# Designing a minibinder for a Methylocystis CdiI protein

The target is the CdiI immunity protein domain-containing protein from Methylocystis sp.

Target sequence: MPAPKPTPEFKSIVGVFCPYADEVYSSAEEMVDAGWQTLLESQLETAKAYIEELVSGKYSEEELRDVWRASNANVSPFRGAEGSCTEFLEFIRSRYDKFERSWESDE

Starting binder sequence: MLLPFDFTREELLELRDIANFLFLIGFKAIIEAFKSGFLSKKEAKALKKILNDAQFDFFEYYDEQKEEIERRQ

Backbone model:
């Protein structure tokens, strides 16, 4: 069963995976956090819920790779048989709890 | 809505690559300008909304062009 199509919020996050991103950021954590930081406060829960659905156990690795390809990301950090799109999506989800967003808060 | 163009598959992929990088540096620049004191919090949030809106518009345009190319194949 195909996974649901990527949402604009998800596309915004993974859009940071483009050819020159490694010249801008020095780690996967920094790149993923930059992805979350593209979103407005009102968009965060939608993105989180979508990623949680993707990693729910309902979808195969191949189906999740199809989502990544449909997301407009240029680069796949999980390329080849050794990588795991599932694990990378879980990593992205984990950064939701950690990325810096207090800089936008008035309080 | 962006004006339609007759993109080849290669041109559309190049557009995606360029656009993704420009959005990346735009969001990074806004955050850094706020942290350095060049922008107020209010200014940074306003610019981020403008850029976020532009990016979502780009996704819609890009998907429309990609679907059009796929229909021709």
């Amino acid at each position: 069963m195909p996974a649901p199509k990527p949402t604009p919020e998800f596309k915004s996050i993974v859009g940071v995976f483009c050819p020159y991103a490694d010249e801008v950021y020095s780690s996967a954590e920094e790149m993923v956090d930059a992805g979350w930081q593209t979103l407005l406060e009102s968009q965060l829960e939608t993105a989180k819920a979508y990623i949680e659905e993707l990693v729910s156990g309902k979808y195969s690795e191949e189906e999740l790779r199809d989502v990544w390809r449909a997301s407009n990301a240029n680069v796949s950090p999980f390329r080849g048989a050794e990588g795991s799109c599932t694990e990378f999506l879980e990593f992205i989800r984990s950064r939701y709890d950690k990325f810096e967003r207090s800089w936008e808060s008035d309080e | 809505m962006l004006l339609p163009f007759d993109f080849t598959r290669e041109e559309l992929l190049e557009l995606r690559d360029i656009a993704n990088f420009l959005f990346l540096i735009g969001f990074k620049a806004i955050i850094e300008a706020f942290k350095s004191g060049f922008l107020s919090k209010k200014e940074a949030k306003a610019l981020k909304k403008i850029l976020n809106d532009a990016q979502f518009d780009f996704f819609e345009y890009y998907d429309e062009q990609k679907e059009e190319i796929e229909r021709r194949q």

Every complex described here is a computed model, and every binding outcome is a prediction drawn from it, not a measurement.

## Step 1

In the binder, Ile31 lies against the target's Gln37 and Trp103, Gln55 hydrogen-bonds to its Ser12, and Phe59 covers its Pro8, Lys11 and Ser12. What follows from changing Ile31 to Arg, Gln55 to Lys and Phe59 to Ile?

Predicted binding is stronger, and this design becomes the incumbent, the base for further substitutions. Arg31 adds hydrogen bonds to target Tyr25 and Gln37, Lys55 adds one to the backbone of target Ser12, and Ile59 keeps phenylalanine's partners. The added bonds may explain the gain, though no substitution is tested alone.

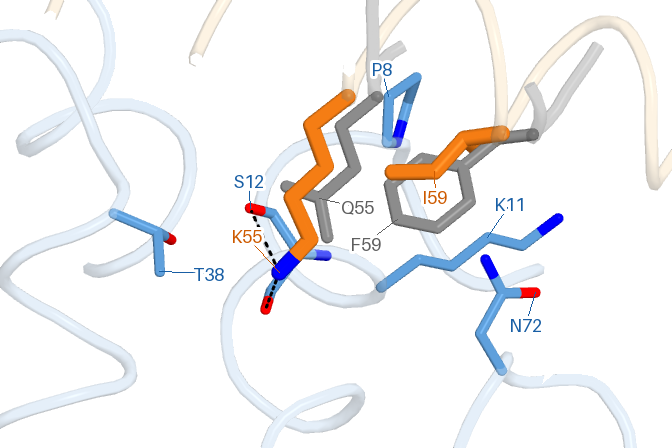
Phe59 to Ile and Gln55 to Lys, with old side chains in gray, new ones in orange, and target residues including Pro8, Lys11 and Ser12 in blue. Dashes in these pictures mark polar contacts in a single prediction; the description keeps to bonds found in a majority of the models.

## Step 2

Binder Asp17 touches target Pro19 and hydrogen-bonds to Asn74, while binder Phe56 meets target Pro8, Glu9, Ser12, Leu39 and Gln43. How do Asp17 to Ala and Phe56 to Met fare?

The result is a better predicted binder, and both substitutions join the incumbent. Ala17 keeps only target Pro19, and Met56 only Pro8. However, binder Arg16 gains hydrogen bonds to the target backbone at Ser71 and Asn72, and binder Asn20 gains one to Asn74. Removing the aspartate may free these neighbors to engage the loop.

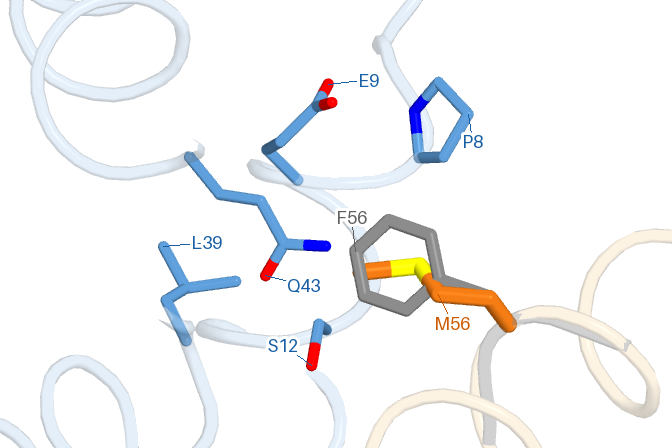
Phe56 to Met beside target Pro8, Glu9, Ser12, Leu39 and Gln43.

## Step 3

Binder Asn20 hydrogen-bonds to target Gly15, Asn72 and Asn74. Binder Ala44 touches target Trp103, and Met56 touches target Pro8. What happens with Asn20 to Tyr, Ala44 to Pro and Met56 to Asp?

Predicted affinity decreases sharply, so the incumbent stays. The binder cannot be placed reliably, leaving no contacts to interpret. Tyrosine might crowd the loop, proline might distort the second helix, and aspartate might be repelled by target Glu9.

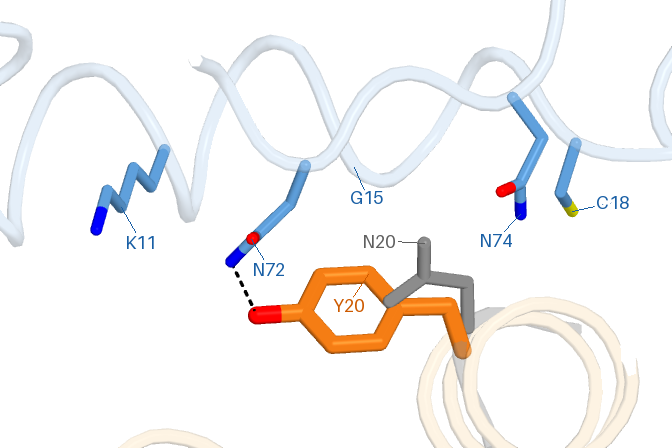
Asn20 to Tyr near target Gly15, Cys18, Asn72 and Asn74.

## Step 4

Binder Lys45 forms a salt bridge with target Asp106, whereas binder Glu14 and Gln65 have no lasting target contact. What comes of Glu14 to Ala, Lys45 to Arg and Gln65 to Asn?

Predicted binding is about the same, and the incumbent is kept. Ala14 and Asn65 remain uninvolved, and Arg45 only grazes target Trp103 and Glu104. The lost salt bridge seems to contribute little.

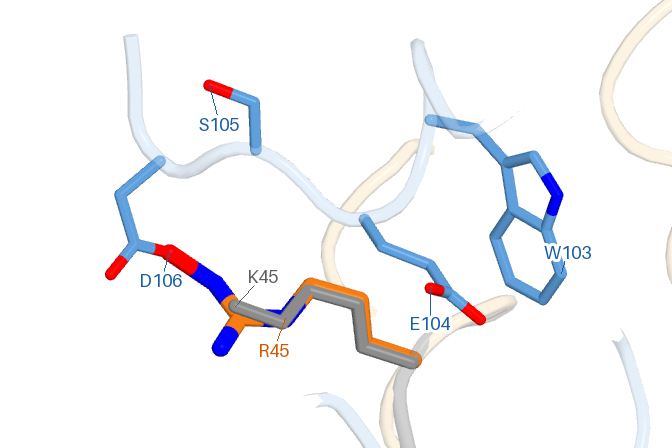
Lys45 to Arg alongside target Trp103 through Asp106.

## Step 5

Binder Lys35 pairs with target Glu100. Binder Asn52 rests against target Leu40 and hydrogen-bonds to Gln43 and the Thr38 backbone. How does the design respond to Lys35 to Arg and Asn52 to Trp?

It is a poorer predicted binder and is set aside. Arg35 preserves the salt bridge, but Trp52 merely leans on target Gln43. Losing the asparagine's hydrogen bonds is the likelier cause.

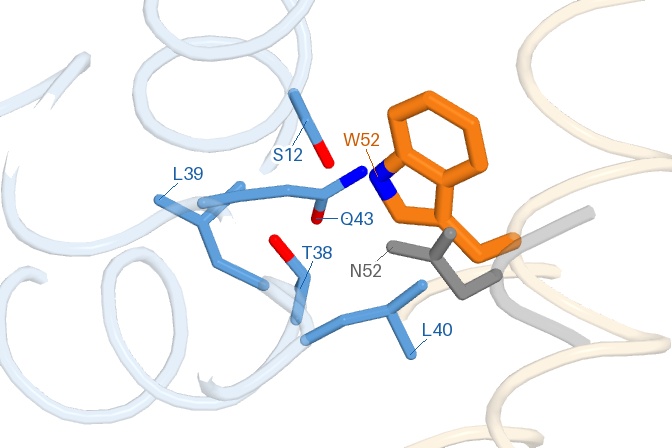
Asn52 to Trp near target Thr38, Leu40 and Gln43.

## Step 6

Besides its hydrogen bonds, binder Asn20 fits against target Gly15 and Cys18, and binder Phe34 meets target Trp103. What is the effect of Asn20 to Val and Phe34 to Ile?

The predicted loss is large, and neither is kept. Ile34 still meets Trp103, and Val20 still touches Gly15 and Cys18, but valine's side chain cannot hydrogen-bond. Filling this polar site is probably not enough.

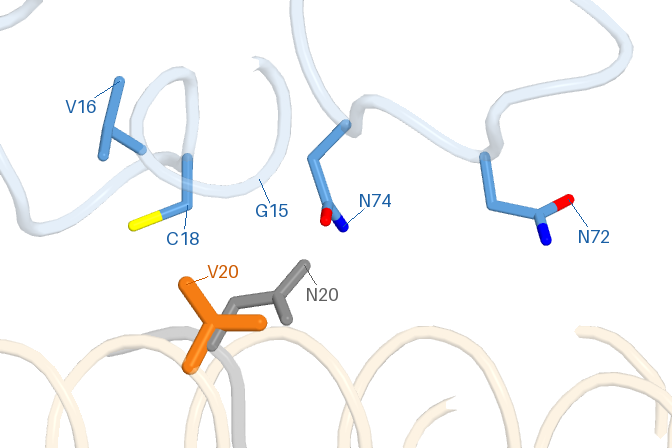
Asn20 to Val among target Gly15, Cys18, Asn72 and Asn74.

## Step 7

Binder Arg16 bonds to the target backbone at Ser71, Asn72 and Ala73. Binder Asn52 links target Thr38 and Gln43, and Ile59 touches target Lys11 and Ser12. What do Arg16 to Ser, Asn52 to Thr and Ile59 to Trp bring?

Predicted binding is far weaker, and the incumbent holds. Ser16 bonds only to target Asn74, Thr52 keeps Thr38 and Leu40 but loses Gln43, and Trp59 shifts to target Asn72. Short reach at 16 and 52 and bulk at 59 could all contribute.

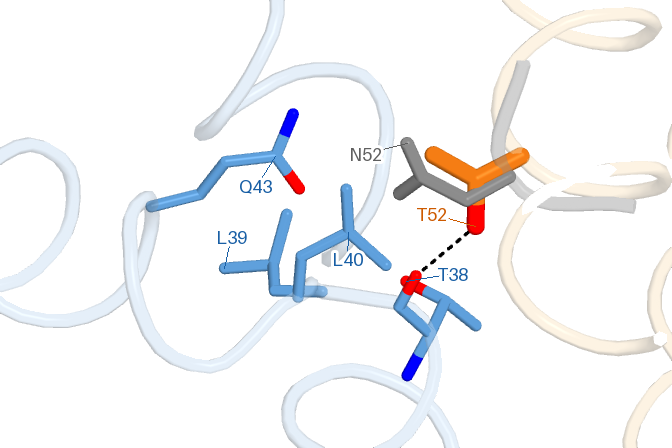
Asn52 to Thr beside target Thr38, Leu39, Leu40 and Gln43.

## Step 8

The binder's Arg16 holds the target's Ser71 loop, its Phe34 meets target Trp103, and its Asn52 bonds to target Thr38 and Gln43. How do Arg16 to Gln, Phe34 to Met and Asn52 to Gln compare?

This is expected to be a weaker binder and is dropped. Gln16 bonds to target Asn74, Met34 touches target Ser102 and Trp103, and Gln52 bonds to target Ser12 and Gln43. Both glutamines trade backbone partners for side chains, which may be less secure anchors.

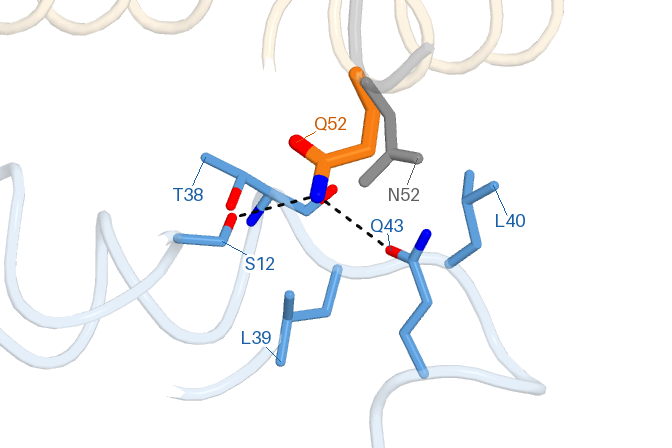
Asn52 to Gln with target Ser12, Thr38, Leu40 and Gln43.

## Step 9

Binder Asp63 forms a salt bridge with target Lys11, binder Ile59 touches Lys11 and Ser12, and binder Arg16 bonds to the target's Ser71 loop. What results from Arg16 to Pro, Ile59 to Ser and Asp63 to Asn?

Predicted affinity decreases greatly, and none is adopted. Pro16, Ser59 and Asn63 only brush target Asn74, Asn72 and Lys11, respectively. The combined loss of hydrogen bonding, packing and charge pairing probably accounts for it, and proline may also strain the first helix.

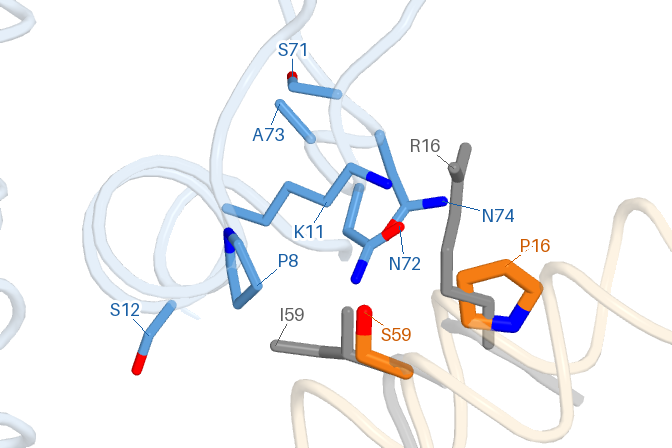
Arg16 to Pro and Ile59 to Ser near target Lys11, Ser12 and Ser71 through Asn74.

## Step 10

Binder Leu24 nestles among target Val16, Ala21, Val24 and Tyr25. Binder Lys49 touches target Leu40, and Arg16 holds the target's Ser71 loop. What about Arg16 to Phe, Leu24 to Val and Lys49 to Val?

The variant is a poorer predicted binder, so the incumbent remains. The binder's new Val24 reaches only target Val16 and Val24, while Phe16 and Val49 scarcely meet the target. An underfilled hydrophobic patch may add to the cost of the missing loop bonds.

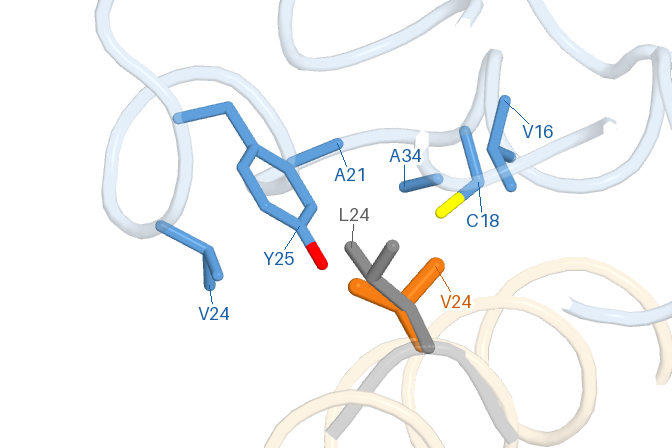
Binder Leu24 to Val among target Val16, Ala21, Val24 and Tyr25.

## Step 11

Binder Asn52 and Lys55 hydrogen-bond to the target backbone at Thr38 and Ser12, respectively. Where do Asn52 to Tyr and Lys55 to Leu lead?

They bring a large predicted loss and are discarded. Tyr52 still touches target Leu40 and bonds to Gln43, and Leu55 still touches Ser12, but the backbone bonds disappear. Those bonds appear to matter more than simple proximity.

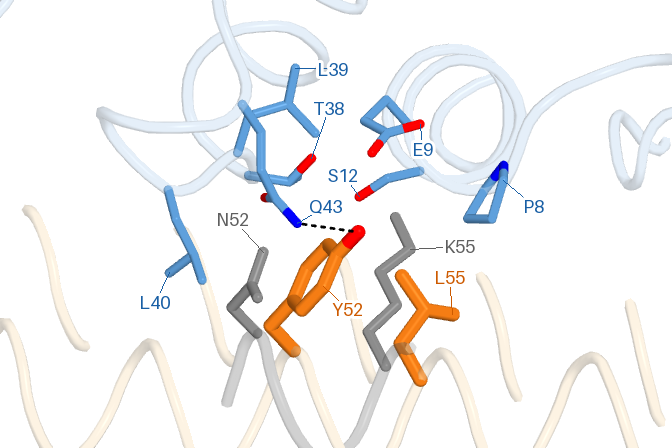
Asn52 to Tyr and Lys55 to Leu beside target Ser12, Thr38, Leu40 and Gln43.

## Step 12

Binder Lys28 lies along target Val24 and Tyr25, with binder Arg16 at the target's Ser71 loop and Phe34 at target Trp103. How do Arg16 to Ala, Lys28 to Ser and Phe34 to Trp perform?

Predicted binding is weaker, leaving the incumbent in place. Ala16 hardly reaches the target, Ser28 exchanges packing for a hydrogen bond to Tyr25, and Trp34 adds target Ser102. The additions apparently do not repay the loss of the long side chains.

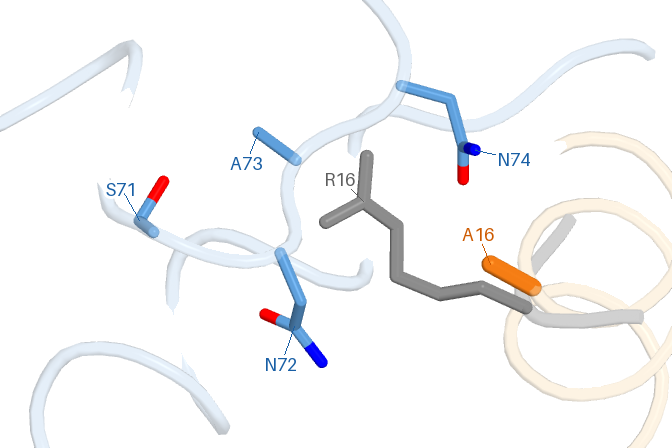
Arg16 to Ala facing target Ser71 through Asn74.

## Step 13

Binder Arg16 bonds to the backbone of target Ser71 through Ala73, and binder Lys45 pairs with target Asp106. What follows from Arg16 to His and Lys45 to Val?

Predicted affinity decreases, and both are dropped. His16 bonds to target Asn72 and Asn74 but misses Ser71 and Ala73, and Val45 skims target Trp103. Since step 4 loses the same salt bridge without evident cost, histidine is the stronger suspect.

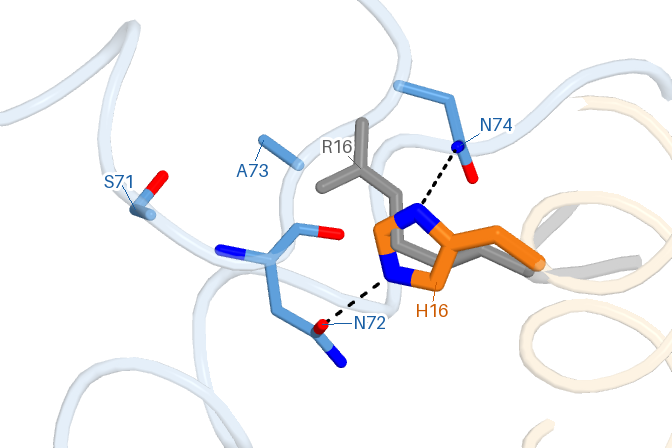
Arg16 to His beside target Ser71 through Asn74.

## Step 14

Binder Phe34 and Lys41 both touch target Trp103, while binder Arg16 bonds to the target's Ser71 loop. What happens with Arg16 to Tyr, Phe34 to Trp and Lys41 to Gln?

Predicted binding is essentially unchanged, and the incumbent stays. Tyr16 lies against target Asn72, and Trp34 and Gln41 keep Trp103. The backbone bonds from binder positions 16 and 20 vanish, so the contacts do not readily explain the result. Tyrosine's packing or the other substitutions may compensate.

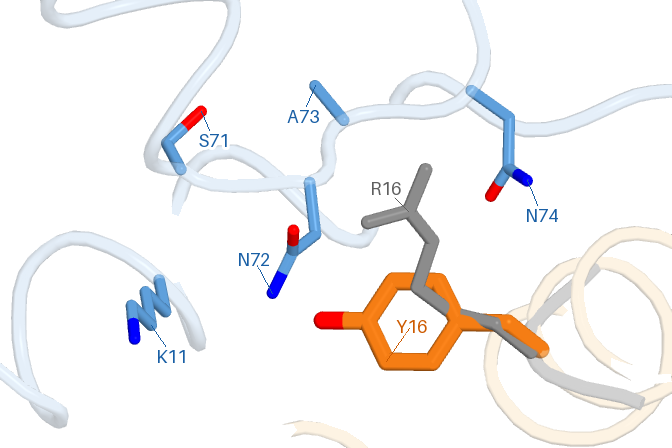
Arg16 to Tyr near target Lys11 and Ser71 through Asn74.

## Step 15

Binder Phe27 rests on target Thr38, Arg31 on target Gln37, and Ile59 on target Lys11 and Ser12. What is the effect of Phe27 to Val, Arg31 to Leu and Ile59 to Val?

The design is expected to be a much weaker binder and is not kept. Val27 touches target Gln37 and Thr38, Leu31 touches target Gln37 and Trp103, and Val59 nearly loses contact. Smaller side chains may fit more loosely, although the contacts alone do not explain so large a drop.

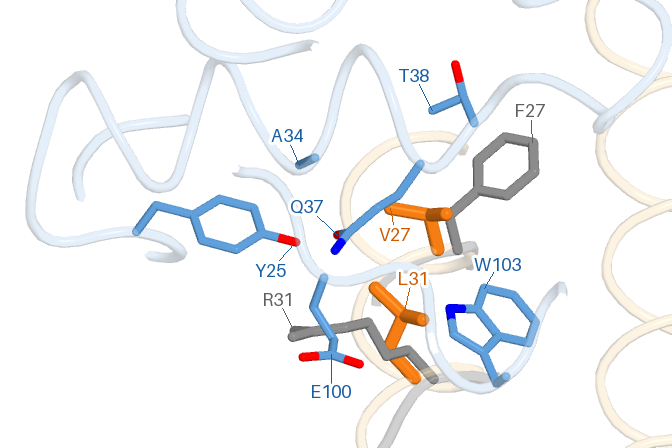
Arg31 to Leu and Phe27 to Val near target Tyr25, Gln37, Thr38 and Trp103.

## Step 16

Binder Leu13 grazes target Asn74, Phe34 meets target Trp103, and Lys49 touches target Leu40. How do Leu13 to Gln, Phe34 to Met and Lys49 to Gly fare?

Predicted affinity holds roughly level, and the incumbent is retained. Gln13 remains peripheral, Met34 keeps Trp103, and Gly49 all but loses Leu40. Position 34 seems not to require a ring, and the Lys49 contact looks dispensable.

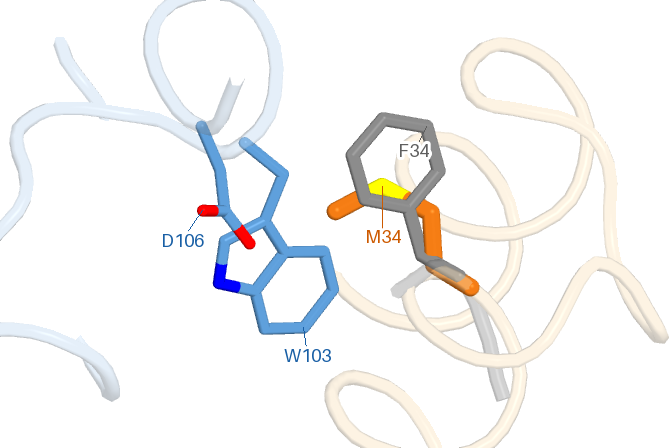
Phe34 to Met beside target Trp103 and Asp106.

## Step 17

Binder Phe21 sits against target Cys18, Tyr20 and Val24, and binder Phe27 against target Thr38. What comes of Phe21 to Met and Phe27 to Tyr?

The pair gives a predicted loss and is set aside. Met21 gains target Pro19 but loses target Val24, while Tyr27 stays on Thr38. The phenylalanine ring may fill its patch better than methionine, though a cost from tyrosine's hydroxyl cannot be excluded.

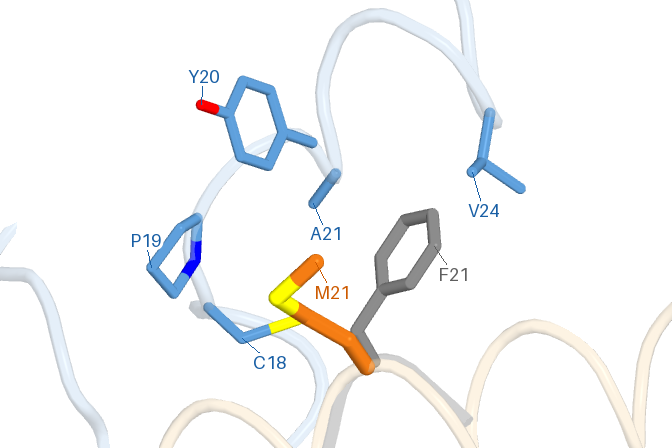
Phe21 to Met among target Cys18, Pro19, Tyr20 and Val24.

## Step 18

With binder Arg16 bonding to the target's Ser71 loop and binder Phe27 touching target Thr38, what do Arg16 to Glu and Phe27 to Tyr do?

They make a far poorer predicted binder, so the incumbent stands. Tyr27 adds a bond to the Thr38 backbone, and Glu16 bonds to target Asn74 but not the loop backbone. Backbone carbonyls that accept hydrogen bonds from arginine would plausibly disfavor a negative charge.

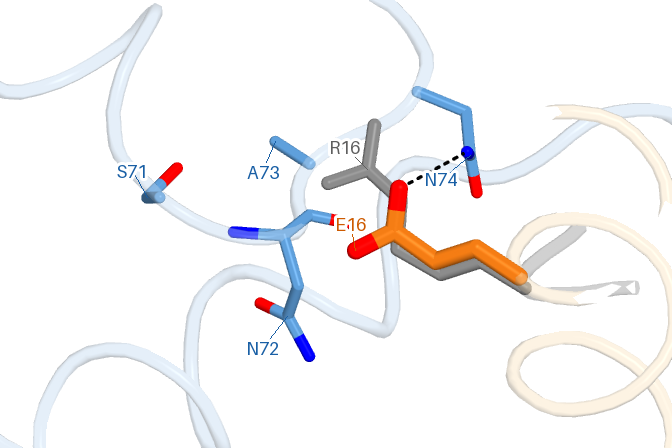
Arg16 to Glu facing target Ser71 through Asn74.

## Step 19

Binder Leu13 lightly brushes target Asn74, and binder Ala17 touches target Pro19. How do Leu13 to Ile and Ala17 to Gly compare?

There is no clear predicted gain or loss, and neither is adopted. The Ile13 backbone bonds to Asn74 as binder Asn20 loses its bond there, and Gly17 makes only faint contacts. These changes may roughly cancel.

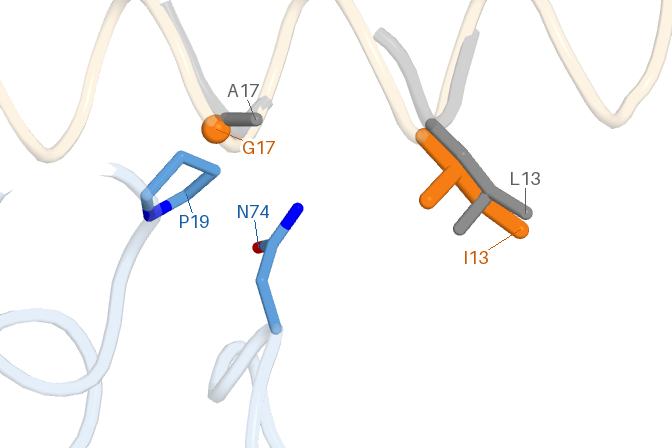
Ala17 to Gly and Leu13 to Ile beside target Pro19 and Asn74.

## What this target wants from a binder

The best predicted binder is the incumbent from step 2, carrying Asp17 to Ala, Ile31 to Arg, Gln55 to Lys, Phe56 to Met and Phe59 to Ile.

Final binder sequence: MLLPFDFTREELLELRAIANFLFLIGFKAIREAFKSGFLSKKEAKALKKILNDAKMDFIEYYDEQKEEIERRQ

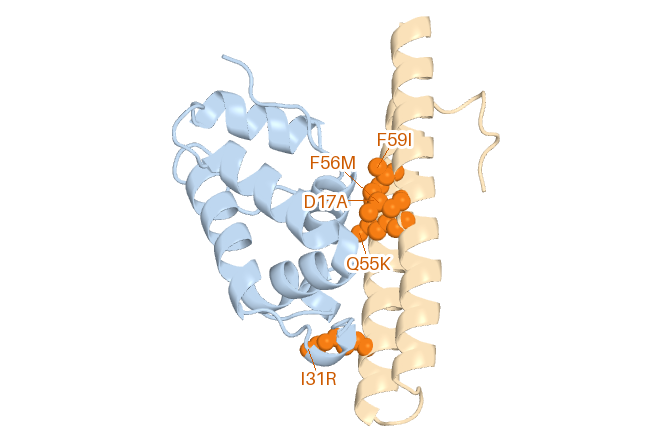
The final complex, with the target pale blue, the binder pale orange, and side chains that differ from the start as orange spheres.

Because substitutions come in groups, preferences at single positions are inferences. The predictions favor binder side chains that donate hydrogen bonds to the target backbone: Asn20 to Gly15 and Asn72, Asn52 to Thr38, Lys55 to Ser12, and Arg16 to the Ser71 loop. Among designs replacing Arg16, only the one with tyrosine holds level. Binder Lys48 also bonds to the backbone and pairs with target Glu104, but is never varied.

The models also favor substantial hydrophobic side chains: binder Phe21 and Leu24 around target Val24, Phe27 on target Thr38, and Ile59 beside target Lys11 and Ser12. A small Ala17, a long polar Arg31 and a flexible Met56 accompany the predicted gains. Binder positions 13, 14, 34, 41, 45, 49 and 65 appear more tolerant.

The predictions argue against replacing the asparagine at 20 or 52, putting glutamate or proline at 16, and shrinking the hydrophobic side chains at 24, 27 and 59 beyond those of the final design.